Biochemist: Which surface of the target, a bacterial ChrR-like cupin domain-containing protein, does this 66-residue minibinder cover?

The target sequence is: MDQEKIEALIKDFENRPIIPTVGASDTLLLEENDLPWLMSPDGSQTQLLQVDLNQGLWVVKNRFMPGFAIDKHYHTGSVFAVTLKGEWYYKEYPDEVNKPGSYLFEPAGSVHTLMVPEGQKEPTEVWFAIYGANINMDAEGNITAVLDAHSVLDGYTKYCDAMGEDCSKLIVNGEQPYKK

The starting binder is: VTEAEIKLMKSMARAYRAANGDPEKFAAALERLKAQNPDLAPFVERAMFLQAYFTDQQDRIQGKNQ

Co-folded model of the target and the binder:
């Protein structure tokens, strides 16, 4: 590619319209200990990092103990996961083991049982970005919980209030008040 | 997380699965774990709070809190 074509390409990029953002916000950074870790009844821990109420997005870190198995659940939206520590797999796919650095995509409509190896000594820790809802079910298929951006925000903030823990750094985006 | 906290969380996970959706059985198990682990009682109480939250949500879904 000659110099004249390179310069034209650069000028084209410079003149492309930028999709305008209304009131672009600052970059937000969370440190590992900026937000509390909840003790879930199933023996796991959850740190809520962010919700977007308009998109139905909730972003969490979870800690799972060795030998952990989470109830079968249905994902109404896509789930994105990056493993930070330890190992885990789905019972349905026991040969596909997530390790530190693994990226996992779960399509909408997925139903899975999460497993952590029993022989592992340290907790597994996973970052999740979750769209929509996780619908937890018992063995008979009855719904036992619905977790989405709204219910997770409500539960997390009520927990922080009740326990006297500071969750003011939680990133909350979404839903604007109705304007006449 | 400390080694004692990991041991407690594993015990809670076993109790949760053993209860198999029976809220009275699980609540009894949490009370035993709290009594057996007085230095970590606040840790168990945090789980009890969220269990109450999830029980209330389940009851609303099934129409039990009319």
């Amino acid at each position: 590619m000659d110099q004249e074509k390179i310069e034209a390409l650069i000028k084209d990029f410079e003149n492309r319209p930028i999709i305008p953002t209304v009131g672009a916000s600052d970059t937000l950074l969370l440190e590992e200990n900026d937000l509390p870790w909840l003790m879930s009844p199933d023996g796991s821990q959850t740190q809520l990092l962010q919700v977007d109420l308009n998109q139905g997005l909730w972003v969490v870190k979870n800690r799972f103990m060795p030998g952990f198995a989470i109830d079968k659940h249905y994902h109404t939206g896509s789930v994105f996961a990056v493993t930070l520590k330890g190992e885990w797999y789905y019972k349905e796919y026991p040969d596909e083991v997530n390790k530190p650095g693994s990226y996992l995509f779960e399509p909408a409509g997925s139903v899975h049982t999460l497993m952590v190896p029993e022989g592992q000594k340290e907790p597994t820790e996973v970052w999740f970005a979750i769209y929509g809802a996780n619908i937890n079910m018992d063995a008979e298929g009855n719904i036992t919980a619905v977790l989405d951006a709204h219910s997770v925000l409500d539960g997390y903030t009520k927990y922080c209030d009740a326990m006297g823990e500071d969750c003011s750094k939680l990133i909350v985006n979404g839903e604007q008040p109705y304007k006449k | 997380v400390t080694e004692a906290e990991i041991k407690l969380m594993k015990s809670m996970a076993r109790a949760y699965r053993a209860a198999n959706g029976d809220p009275e059985k699980f609540a009894a198990a949490l009370e035993r774990l709290k009594a057996q682990n007085p230095d970590l009682a606040p840790f168990v109480e945090r789980a009890m709070f969220l269990q109450a939250y999830f029980t209330d949500q389940q009851d609303r879904i099934q129409g039990k809190n009319q």

Structural biologist: Binder helix 1 lies over the target's Met39, Gly43 and Met65, and helix 2 touches its Pro41 loop. Helix 3 runs along the target helix bearing Tyr159 and on to the strand around Val146. Every structure and binding outcome here is computed, not measured.

Biochemist: What does p.Arg46Met do in binder helix 3?

Structural biologist: It comes out ahead in the prediction and becomes the current lead. Arginine hydrogen-bonds to target Tyr159, rests against Met163 and forms a salt bridge with Glu165, whereas methionine simply packs against Tyr159. Those polar bonds may not repay the cost of confining a long, charged side chain.

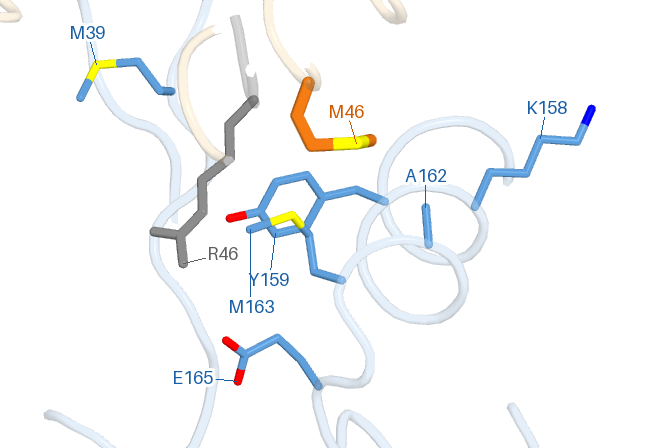
Binder p.Arg46Met, with the old side chain gray, the new one orange, and target residues including Tyr159, Met163 and Glu165 blue. Throughout, dashed lines are the polar contacts of just the one model drawn; the text follows the consensus of the predictions, so the two can differ.

Biochemist: And p.Tyr16Asn + p.Ala47Phe?

Structural biologist: That candidate falls far behind, with no reliable placement on the target. In helix 1, Tyr16 lies against target Pro41 and Asp42 and hydrogen-bonds to Asp71, while binder Ala47 grazes target Met39 through Pro41. Losing the ring or crowding that stretch could each be responsible.

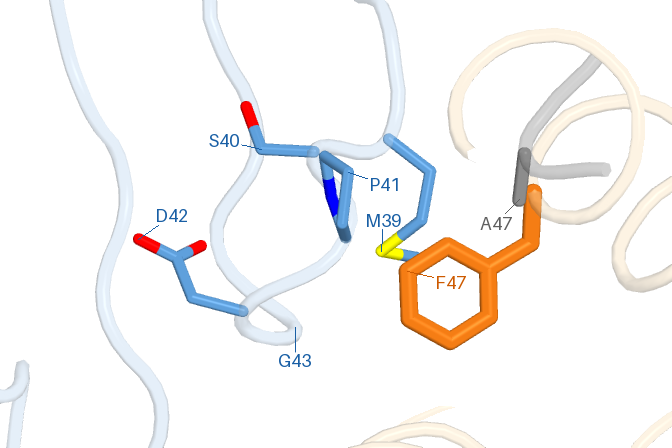
Binder p.Ala47Phe with target Met39, Ser40 and Pro41.

Biochemist: How about p.Ala13Gly + p.Gln57Met?

Structural biologist: The pair comes out ahead, and both are kept. Binder position 13 only skims target Asp42 and Gly43 either way. Methionine at 57 gives up a hydrogen bond to the backbone of target Val146 but packs against both Ala145 and Val146. A nonpolar chain plausibly suits that strand, though neither mutation is tested alone.

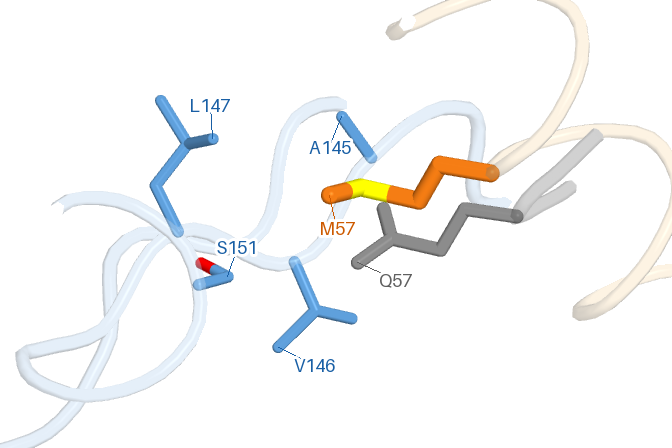
Binder p.Gln57Met with target Ala145 and Val146.

Biochemist: What happens with p.Met9Phe in helix 1?

Structural biologist: It moves ahead and becomes the current lead. The ring retains contact with target Met39, Gln45 and Met65, while dropping Gly43 and Ser44 in this model. A rigid aromatic face may fit the two target methionines better than a flexible chain does.

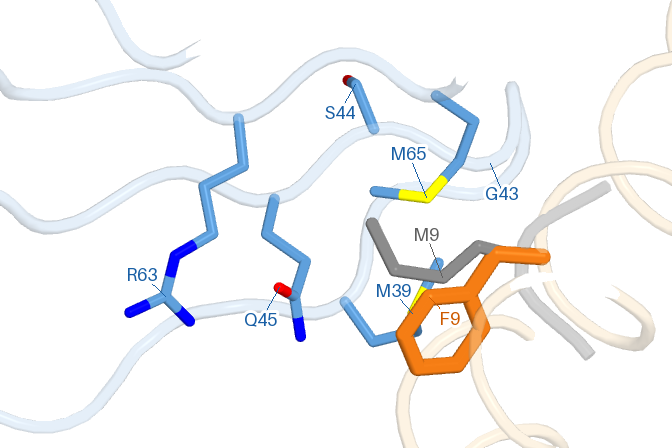
Binder p.Met9Phe with target Met39, Gln45 and Met65.

Biochemist: And p.Gln58Tyr, toward the end of helix 3?

Structural biologist: The prediction puts it far behind. Glutamine rests against target Thr144, but with tyrosine no dependable complex emerges. The ring may be too bulky there, although there are no new contacts to confirm that.

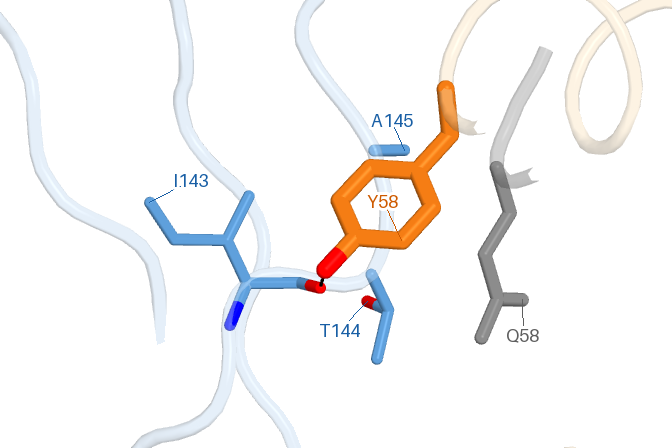
Binder p.Gln58Tyr with target Ile143, Thr144 and Ala145.

Biochemist: What about p.Phe26Asp + p.Met57Arg?

Structural biologist: This candidate trails badly, and its docking is uncertain. In the current lead, Phe26 in helix 2 meets target Pro41, and binder Met57 meets target Ala145. Both mutations put charge at nonpolar contacts, where shedding water is costly, so either could be at fault.

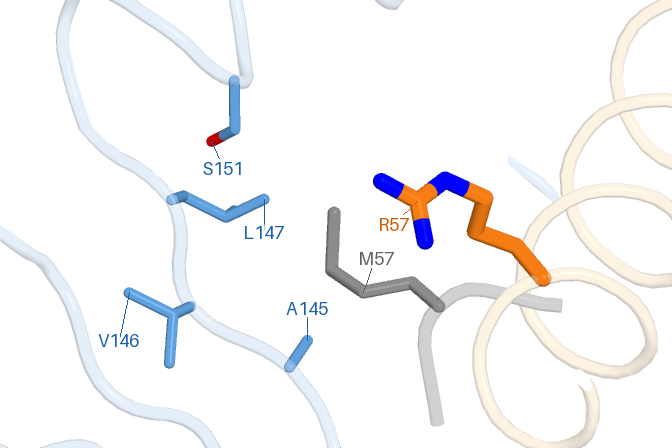
Binder p.Met57Arg, laid onto the earlier design's pose, with target Ala145 and Val146.

Biochemist: How does p.Met46Gly fare?

Structural biologist: It comes out ahead and is carried forward. Methionine packs against target Met39, Tyr159 and Met163, which glycine hardly reaches, while binder Met12 regains target Pro41 and Gly43. Glycine usually destabilizes helices, but both steps from arginine suggest that less bulk here lets neighboring residues settle.

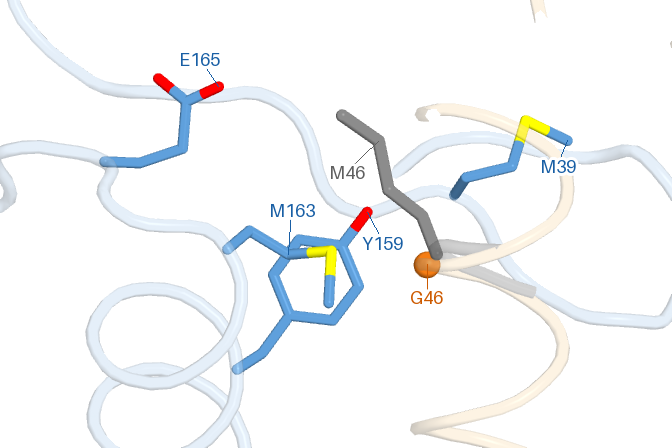
Binder p.Met46Gly with target Met39, Tyr159 and Met163.

Biochemist: And p.Phe26Met + p.Phe43Glu?

Structural biologist: It finishes about level, so the current lead stands. Binder Met26 preserves the contact with target Pro41, while Glu43 in helix 3 largely lets go of target Met39. Binder Arg17 and Asn20 gain hydrogen bonds to the target backbone at Ala69 and Ala139, so gains and losses may cancel.

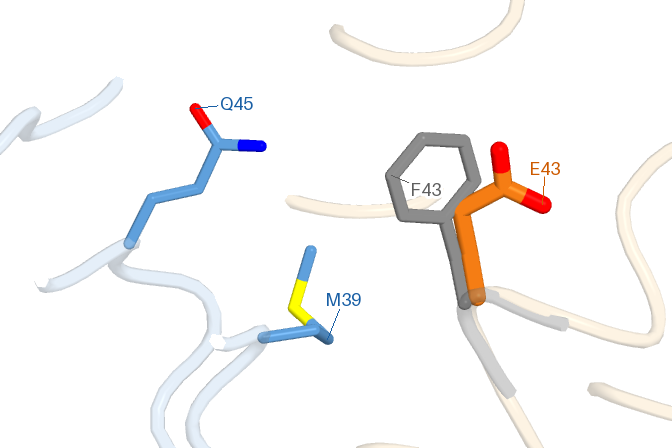
Binder p.Phe43Glu with target Met39 and Gln45.

Biochemist: What does p.Glu45Asp do?

Structural biologist: The prediction is essentially unchanged, and glutamate stays. Either acid in helix 3 only brushes target Met163, so shortening it alters little at the interface.

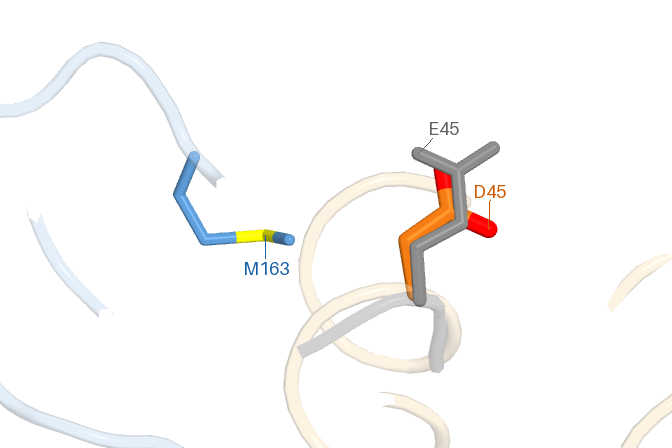
Binder p.Glu45Asp with target Met163.

Biochemist: How about p.Met12Ser + p.Tyr53His?

Structural biologist: That lands far behind, without a trustworthy bound structure. Binder Met12 covers target Met39, Pro41 and Gly43. Binder Tyr53 lies on target Gly155 and hydrogen-bonds to Asp154 and the backbone of Ser151 and Gly155. Smaller, more polar replacements could weaken both patches, but their effects cannot be separated.

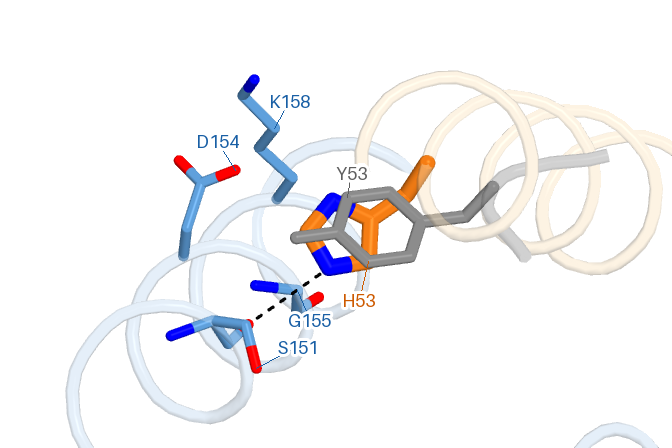
Binder p.Tyr53His with target Ser151, Asp154 and Gly155.

Biochemist: And p.Lys10Trp in helix 1?

Structural biologist: It comes out behind and is dropped. Lysine lies along target Met65 and Pro66, probably using its flexible hydrocarbon stem. Tryptophan scarcely meets either, and binder Met12 loses target Gly43. The stiff ring seems unable to follow that surface.

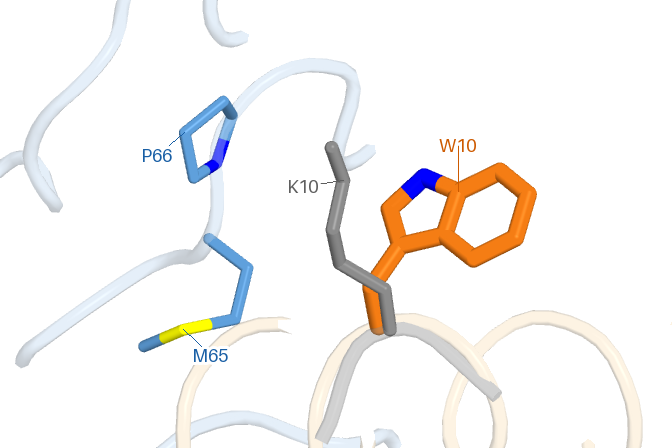
Binder p.Lys10Trp with target Met65 and Pro66.

Biochemist: What about p.Pro42His?

Structural biologist: It roughly ties with the current lead, which keeps proline. Early in helix 3, both residues make only glancing contact with target Met163, which probably explains the indifference.

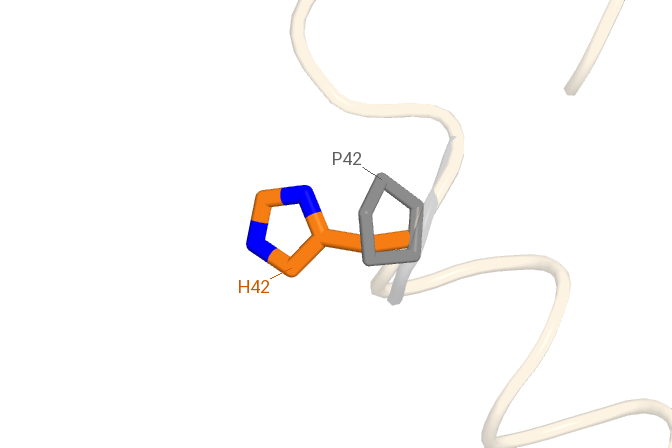
Binder p.Pro42His, with no target residue close enough to draw.

Biochemist: How does p.Glu45His + p.Phe49Thr compare?

Structural biologist: It falls behind by a wide margin. Binder Phe49 packs against target Lys158, Tyr159 and Ala162, whereas threonine just grazes Tyr159. Binder His45 finds no stable partner, and Met12 loses target Pro41 and Gly43. Lost aromatic packing is a plausible cause, but the histidine may contribute.

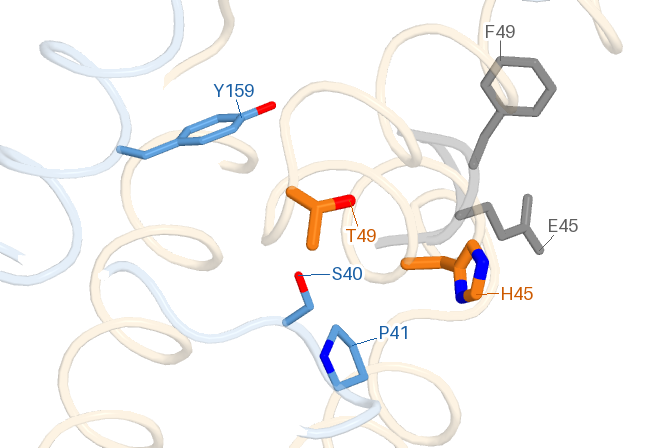
Binder p.Glu45His + p.Phe49Thr, the old binder laid onto the new pose, with target Ser40, Pro41 and Tyr159.

Biochemist: And p.Phe26Met + p.Leu50Met?

Structural biologist: Together they pull ahead and become the current lead. Position 26 still meets target Pro41. Position 50 keeps target Leu38 and Tyr159 but releases Pro41, which binder Phe54 picks up and binder Met12 loses. Flexible methionines may allow better packing around that proline, though neither earns the credit alone.

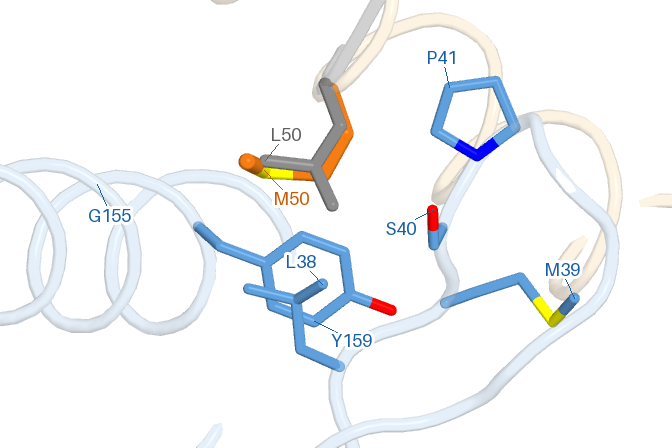
Binder p.Leu50Met with target Leu38, Pro41 and Tyr159.

Biochemist: What happens with p.Tyr53Asp?

Structural biologist: This candidate comes out far behind. Aspartate loses tyrosine's hydrogen bonds to the target helix and hardly reaches Gly155. It removes the ring and puts a negative charge near target Asp154, either of which could hurt.

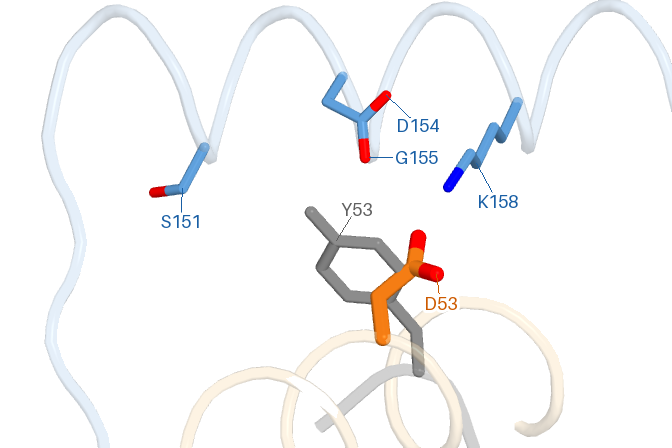
Binder p.Tyr53Asp with target Ser151, Asp154 and Gly155.

Biochemist: And p.Tyr53Phe?

Structural biologist: It runs about even, so tyrosine stays. Phenylalanine also lacks those hydrogen bonds, yet packs against target Asp154 and Gly155, while binder Asn20 gains a hydrogen bond to target Glu140. This suggests that the ring matters more than the hydroxyl, perhaps because glycine leaves a flat patch on the target helix.

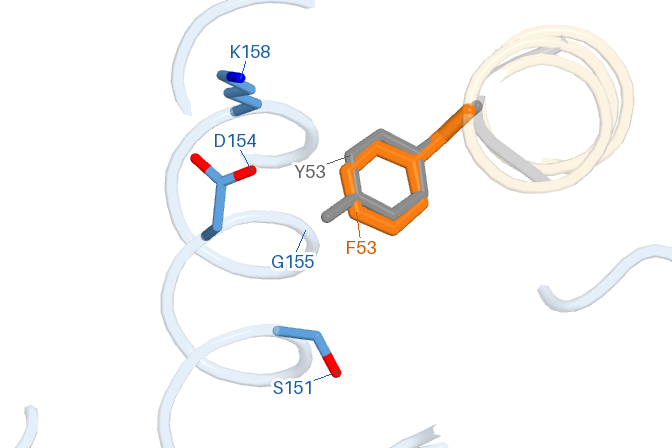
Binder p.Tyr53Phe with target Ser151, Asp154 and Gly155.

Biochemist: Which candidate is best overall?

Structural biologist: The one carrying p.Met9Phe + p.Ala13Gly + p.Phe26Met + p.Arg46Gly + p.Leu50Met + p.Gln57Met. It comes out far ahead of the start in the prediction, with a confidently modelled interface.

Its sequence is: VTEAEIKLFKSMGRAYRAANGDPEKMAAALERLKAQNPDLAPFVEGAMFMQAYFTDMQDRIQGKNQ

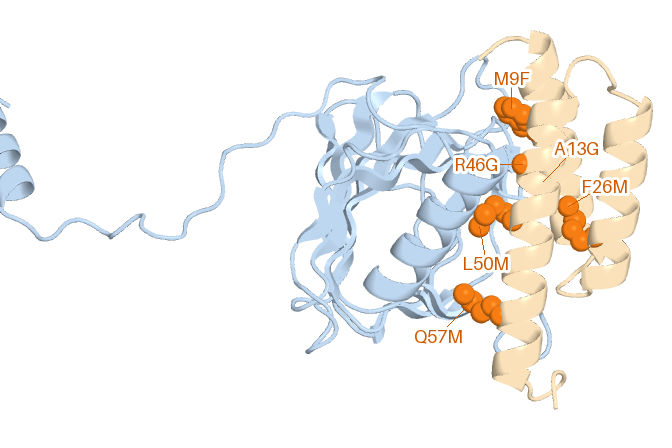
The whole final complex, target pale blue and binder pale orange, with side chains that differ from the start as orange spheres.

Biochemist: So what does this target want from a binder?

Structural biologist: The predictions favor well-fitted nonpolar packing. That means phenylalanine at binder position 9 against target Met39 and Met65, tyrosine or phenylalanine at 53 over target Gly155, and little bulk at 46. With less certainty, because the mutations come in pairs, they favor methionine at binder positions 26, 50 and 57, facing target Pro41, Tyr159 and Ala145 respectively, and keeping binder Met12, Tyr16, Ala47 and Phe49.

At the binder's periphery, histidine at 42 and aspartate at 45 make little difference. The predictions argue against tryptophan at 10, aspartate at 53 and tyrosine at 58, and against placing charges at 26 and 57 together.